Researcher: The target is a nuclear transport factor 2 family protein from Alteromonadaceae.

Target sequence: MIDRPVTLPTQLNALVSKSLNLCELMLPVCDVFYPFAAIYENGRIGCIFADESGTKKRESQLIEQLQWRIIDTTTDTNSYSVLVYAAAVNTQDSKTVDAIAIATTTPNHEERLILYPYYRVDGKVVISPPIDTVTR

Starting minibinder: NELEKLIEFSLKLIKEFSNLDIKEIAKKVIKEVKKKLKKEGLKKYKRIVIFFILTVLVVLFDDDDDFGNFGENEFYFEFEFNGKKFKF

The two are predicted to dock like this:
Amino acid sequence: MIDRPVTLPTQLNALVSKSLNLCELMLPVCDVFYPFAAIYENGRIGCIFADESGTKKRESQLIEQLQWRIIDTTTDTNSYSVLVYAAAVNTQDSKTVDAIAIATTTPNHEERLILYPYYRVDGKVVISPPIDTVTR
Amino acid sequence: NELEKLIEFSLKLIKEFSNLDIKEIAKKVIKEVKKKLKKEGLKKYKRIVIFFILTVLVVLFDDDDDFGNFGENEFYFEFEFNGKKFKF
């Protein structure tokens, strides 16, 4: 029996793809991966960057801020969002690998967390396929 | 108002270099913006302006998404700086 893969809605897939392209451009030129959000709602595409201030904030505070911004910004039941932040995944060798975390939300309030490992080669960022179901 | 002028400057540069590959546009625009930030003592805006530039490039130059008629979508960018919200 062939299992049917879980696919993302078209709008969400586009948000994820755009977010990964942004990360691919950002990681080589930025020392710090700052969390951001992207929203698609009724023909509007928004990008929301976390608070940029002189006072250092923990990543968890920035993520929480973005979660609230997504809630405050979305006013329609037909919205898609992604929240993007730095993460790490453990390999079988107990080593950690840098990853991009993308937390998605659909109009049905279905939530997913997708992890994209990445690595650097010759000053260039290479993003790996997402980590799937194995981490249940 | 200083941030708005930086945004306008960045957009003009993106348009000026628009015949180049997206990564080359990013390199050239970021280089010129960094020079301007240093000259005018506005380094505090560095990260947000760079992030804005890269976001615009992704929105304008990445044609392989499934949003359909991409030019019909309204785009906005917002952030907070020292507790104040900005929206473009």

Modeller: Every structure and outcome here comes from computational prediction, not measurement.

Researcher: The first trial combines F75Y, F77I and K85R. The binder's strand residues F75 and F77 both touch target C47, plus I45 and F49 respectively, while its K85 lies against target R69. Is the predicted hold any different?

Modeller: Yes, it is predicted to hold on better, and this becomes the parent sequence. Y75 and I77 keep I45 and F49 but leave C47, R85 still faces a like charge, and binder N82 gains a backbone hydrogen bond to target D51. No single mutation can take the credit.

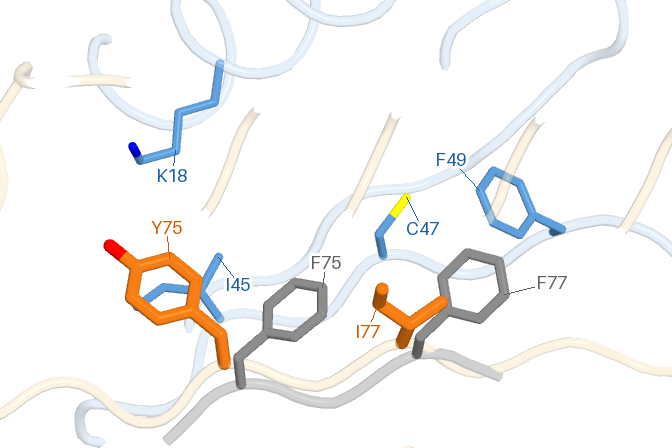
F75Y and F77I with target K18, I45, C47 and F49; close-ups show old side chains in gray, new ones in orange and target residues in blue. Throughout, dashed lines are the polar contacts of just the one model drawn; some don't hold up in repeat predictions, and the text doesn't count them.

Researcher: Binder K87 sits near another positive charge, target R44. How does K87E compare with the parent sequence?

Modeller: It probably matches it, so K87 stays. E87 forms a salt bridge with R44, but binder N82 loses its bond to target D51, which may offset any gain.

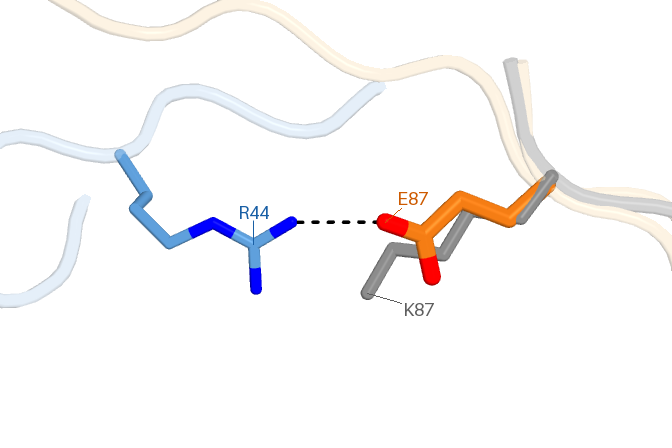
K87E with target R44.

Researcher: Binder loop residue N73 rests on target I45. Does N73D gain or lose predicted affinity?

Modeller: It loses predicted affinity. D73 only grazes target Y40 and G43, and binder F67 slips off target L15 and I45. A negative charge may sit poorly beside this hydrophobic patch.

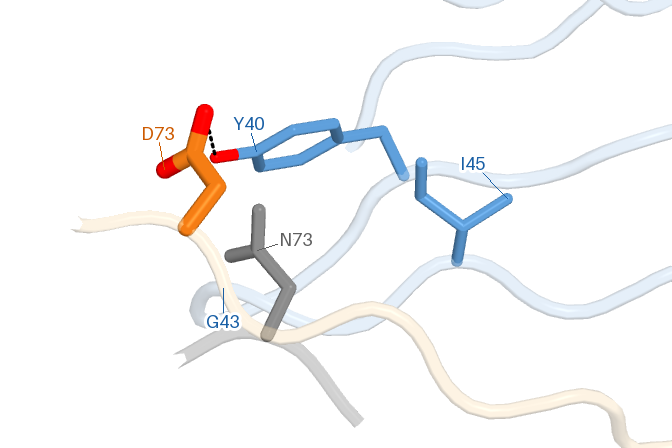
N73D with target Y40, G43 and I45.

Researcher: In the same loop, F67 contacts target Q11, A14, L15, K18, Y40 and I45. Is F67L predicted to bind less well?

Modeller: No, about as well, and the parent sequence stands. Leucine gives up L15 and K18 but reaches the other four, so a smaller hydrophobic side chain seems sufficient.

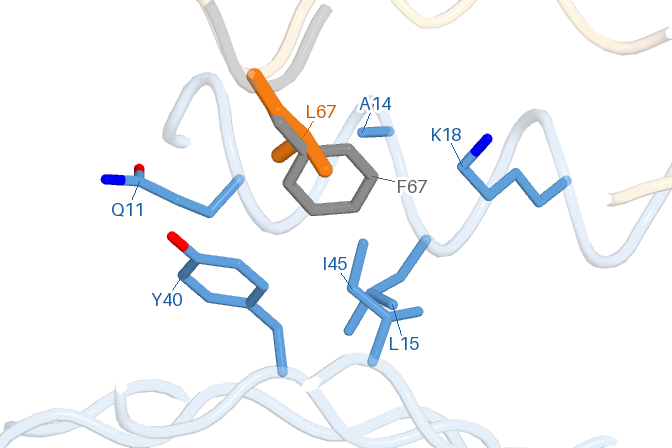
F67L with target Q11, A14, L15, K18, Y40 and I45.

Researcher: Binder F79, on the first strand, lies against target F49. Does F79K change the hold?

Modeller: Yes, it is predicted to lose a great deal of hold. K79 still reaches F49, but binder E78 loses its backbone hydrogen bond to that residue. Replacing an aromatic ring with a charged chain probably unsettles the pairing between the binder and target strands.

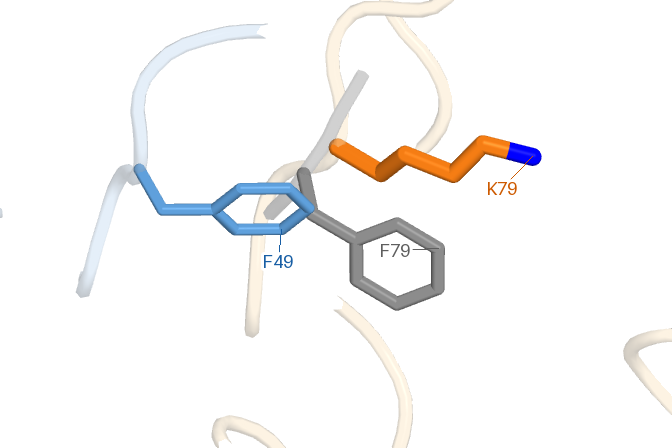
F79K with target F49.

Researcher: Consider F52Y, E78D and F81Y together. Binder F52 and F81 only brush target F49 and D51, respectively. E78 makes backbone bonds to target C47 and F49 and a salt bridge with R69. How does the variant compare?

Modeller: It probably underperforms the parent sequence. D78 keeps those bonds and the bridge, Y52 still brushes F49, and Y81 meets target S53. The contacts don't explain the drop or single out a mutation.

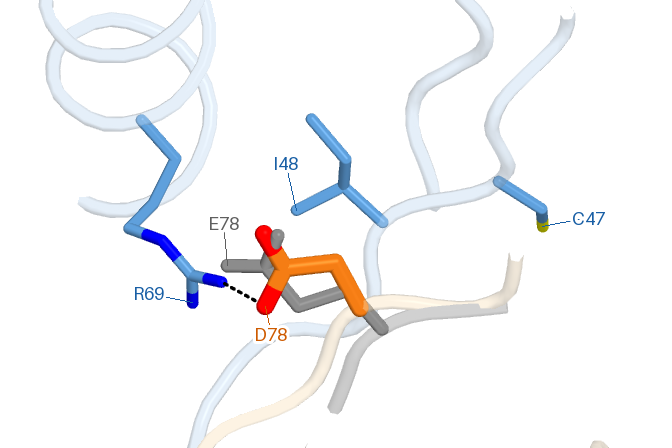
E78D with target C47, I48 and R69.

Researcher: What about E78F, F79W and F81M? These replace the binder's partner for target R69, its ring against F49 and its light contact with D51. Is affinity gained or lost?

Modeller: Predicted affinity falls, and the binder shifts position. F78 lies against target I45 and G46, without the R69 bridge or the F49 backbone bond. W79 keeps F49, and M81 skims S53. Lost charge pairing and added bulk could both contribute.

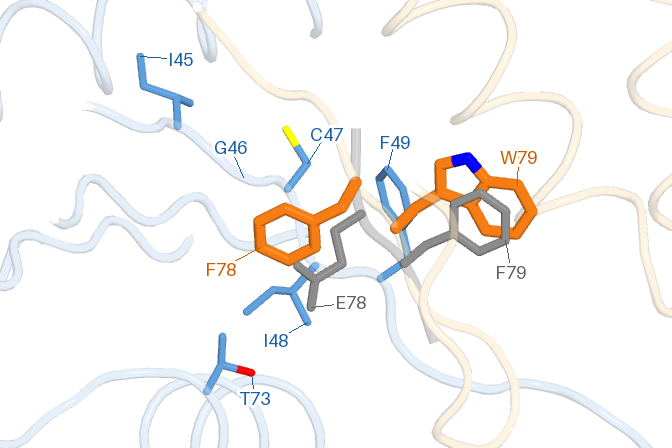
E78F and F79W with target I45, G46, C47, I48, F49 and T73, the old binder overlaid on the new pose.

Researcher: Binder E74 pairs through its backbone with target G43 and I45, and forms a salt bridge with R44. Is E74A expected to bind less well?

Modeller: Yes, less well. A74 keeps only the I45 backbone bond, and the binder's preceding loop loses contacts with target L15, N21 and I45. The salt bridge probably helps anchor this end of the strand.

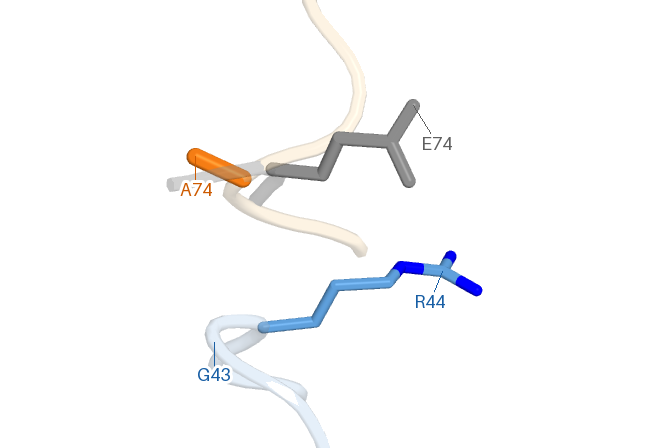
E74A with target G43 and R44.

Researcher: F67Y adds a hydroxyl to the binder ring lying among target Q11, A14, L15, K18, Y40 and I45. Does the hold differ?

Modeller: Yes, the modelled hold weakens. Y67 touches only target N13 and A14. Since leucine is tolerated here, the likely trouble is fitting a longer, polar-tipped side chain into a largely hydrophobic site.

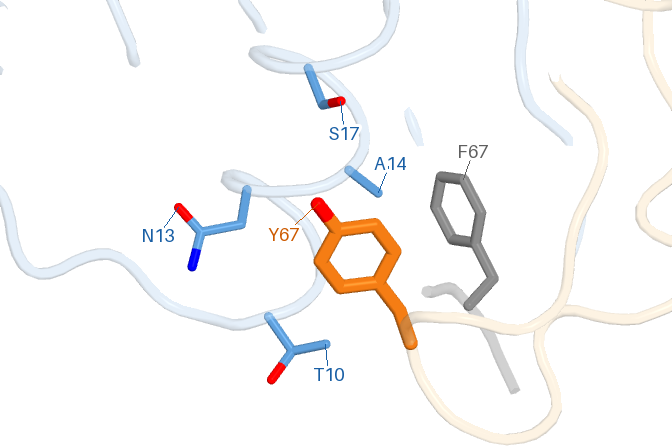
F67Y with target T10, N13, A14 and S17, the old binder overlaid on the new pose.

Researcher: T55, on the binder's third helix, touches target C47. How does T55A compare with the parent sequence?

Modeller: It probably outperforms it, and is carried forward. A55 contacts target F49 instead. Removing threonine's branch and hydroxyl may let the helix settle more comfortably against this nonpolar surface.

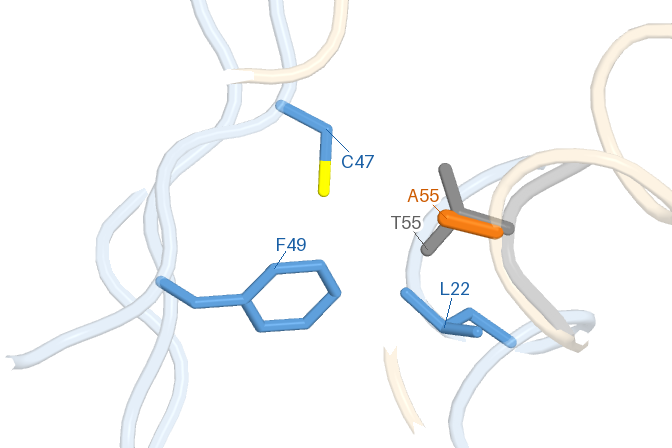
T55A with target L22, C47 and F49.

Researcher: Now take F51N, N73I and E80D. Binder F51 contacts target M26, C30, Y34 and F49, and N73 touches I45. E80 hydrogen-bonds to target Q65 and sits by the like-charged D51. Does affinity rise or fall?

Modeller: Neither; predicted affinity is about unchanged, so none is kept. N51 retains only F49, I73 touches G43 and I45, and D80 trades the Q65 bond for a salt bridge with R69. Opposing effects could be hidden within the combination.

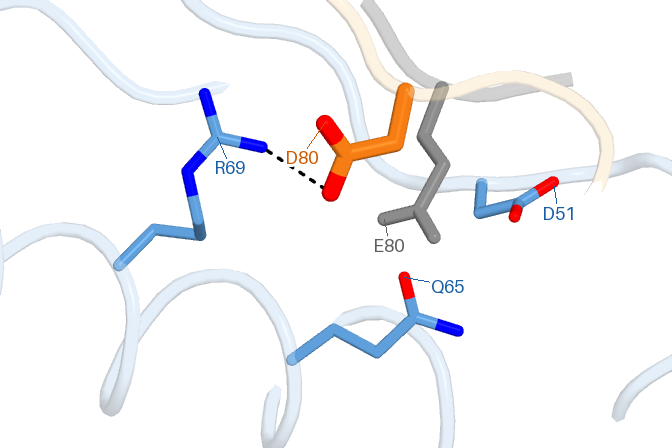
E80D with target D51, Q65 and R69.

Researcher: Binder loop residue D66 rests against target T10. Is D66E predicted to bind less well?

Modeller: Yes, less well. E66 makes only glancing contact with target T10, N13 and A14. The charge is the same, so the shorter side chain may simply fit this loop better.

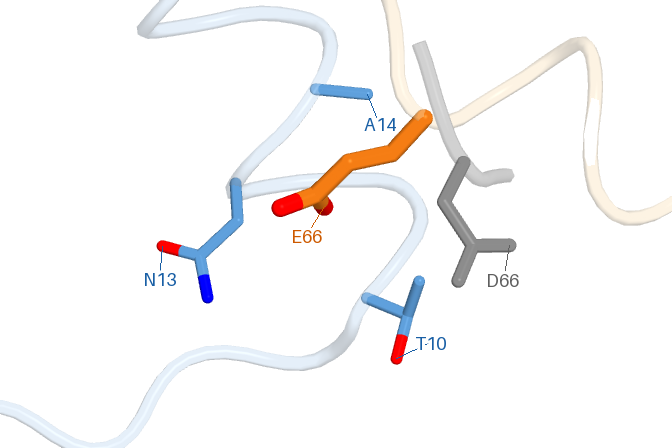
D66E with target T10, N13 and A14.

Researcher: Binder Y76 covers target R44, I45 and G46, with backbone bonds to I45 and C47. Does Y76N alter the hold?

Modeller: Yes, the predicted hold is far weaker. N76 keeps R44 and the I45 bond but loses the rest. The binder shifts, pulling its second helix off target L25 and V29. The broad ring probably braces the strand pairing, and asparagine also favors strands less than tyrosine does.

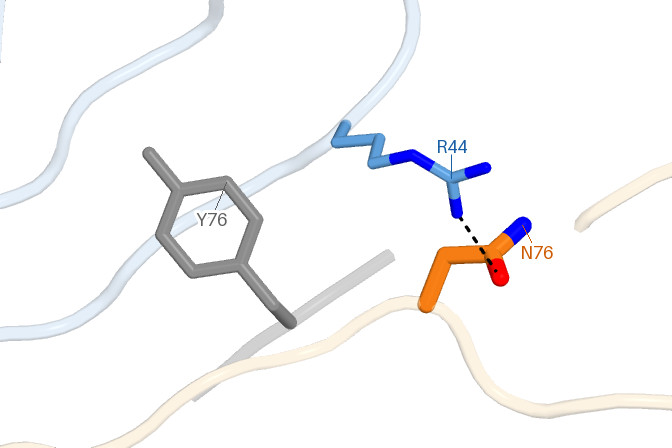
Y76N with target R44, the old binder overlaid on the new pose.

Researcher: How does the combination L54P, A55N and R85E compare? Binder L54 touches target L25 and M26, A55 touches F49, and R85 is near R69.

Modeller: It probably underperforms the parent sequence by a wide margin. The prediction cannot place the binder reliably, so new contacts can't be described. Proline breaking the helix is a plausible cause, though the other mutations may contribute.

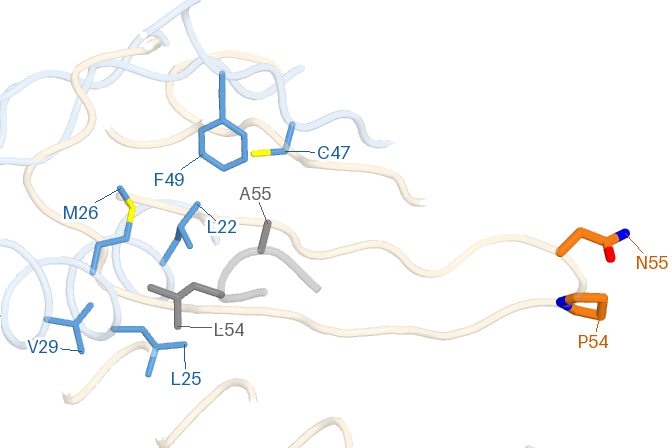
L54P and A55N with target L22, L25, M26, V29, C47 and F49, the variant overlaid on the earlier design's pose.

Researcher: E78L alone replaces the binder glutamate that bridges to target R69 and pairs with the C47 and F49 backbone. Is affinity gained or lost?

Modeller: Predicted affinity is lost. L78 keeps both backbone bonds and touches target I48, but cannot form the bridge, which binder E80 takes over. This suggests the charge is useful at position 78 itself. Aspartate keeps the bridge in a combination that also falls behind, so length may matter too.

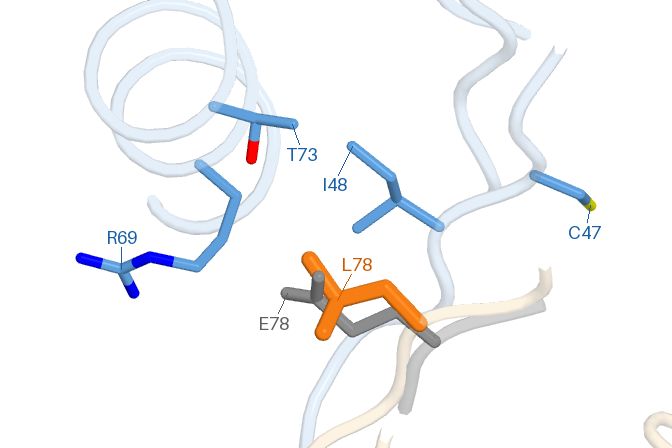
E78L with target C47, I48, R69 and T73.

Researcher: F51N by itself removes the binder ring contacting target M26, C30, Y34 and F49. Is it predicted to bind less well?

Modeller: No, it is predicted to bind better, and becomes the parent sequence. N51 keeps F49 and hydrogen-bonds to target E52, while binder E78 now also lies against R69. A small polar side chain may suit this spot better despite touching less. In the earlier combination, N73I, E80D or both apparently cancel the benefit.

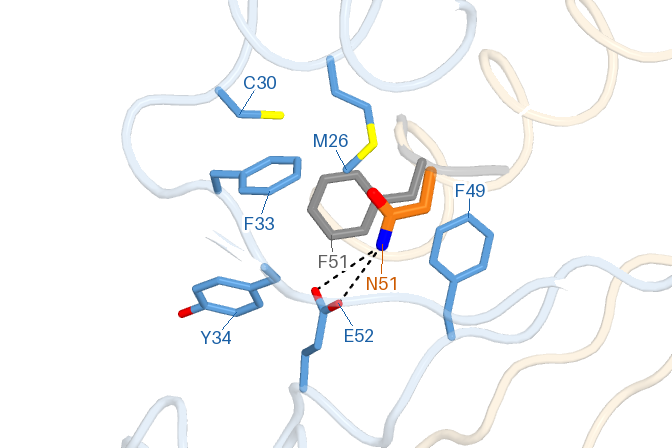
F51N with target M26, C30, F33, Y34, F49 and E52.

Researcher: F88, at the binder's C-terminus, has no consistent contact with the target. Does F88V affect the hold?

Modeller: Yes, it is predicted to lose hold. V88 makes no lasting contact either, but binder N51 loses its bond to target E52. The effect is presumably indirect, perhaps through the binder's own packing.

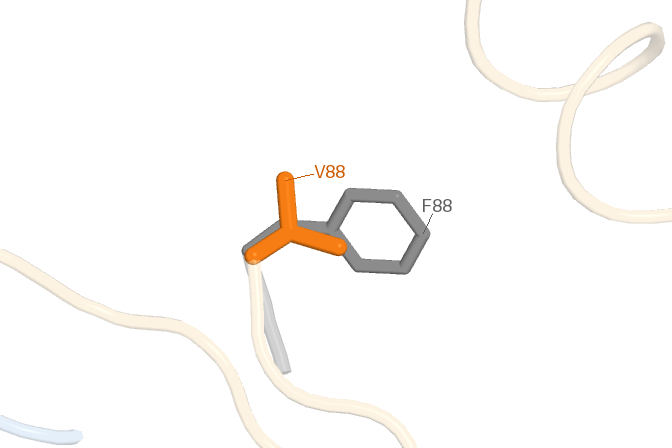
F88V, with no target residue close enough to draw.

Researcher: Which design is best overall?

Modeller: The one carrying F51N, T55A, F75Y, F77I and K85R. It is predicted to bind far better than the starting design, with a confidently modelled interface.

Final sequence: NELEKLIEFSLKLIKEFSNLDIKEIAKKVIKEVKKKLKKEGLKKYKRIVINFILAVLVVLFDDDDDFGNFGENEYYIEFEFNGKRFKF

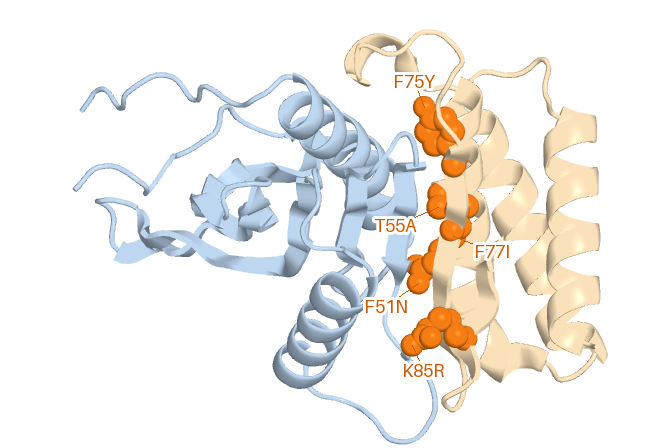
The final complex, with the target pale blue, the binder pale orange and side chains that differ from the start as orange spheres.

Researcher: What does this target want from a binder?

Modeller: The predictions favor a binder strand paired with the target backbone from G43 to F49. It does best with aromatic rings at binder positions 76 and 79, and glutamates at 74 and 78 facing target R44 and R69. Y75 and I77 cover target I45 and F49, though their benefit is seen only together with R85.

On the binder helix, they favor alanine at 55 beside target F49 and asparagine at 51 within reach of E52. Binder L54 and V58 cover the target helix from K18 to M26, though neither is tested alone. In the binder loop, they favor phenylalanine or leucine at 67, and keeping D66 and N73.

They argue against lysine at 79, asparagine at 76, tyrosine at 67, aspartate at 73, removing either strand salt bridge, shrinking F88 to valine and, probably, proline in the helix. Extra contacts alone are a poor guide: a new salt bridge at 87 brings no predicted gain, while smaller side chains at 51 and 55 do.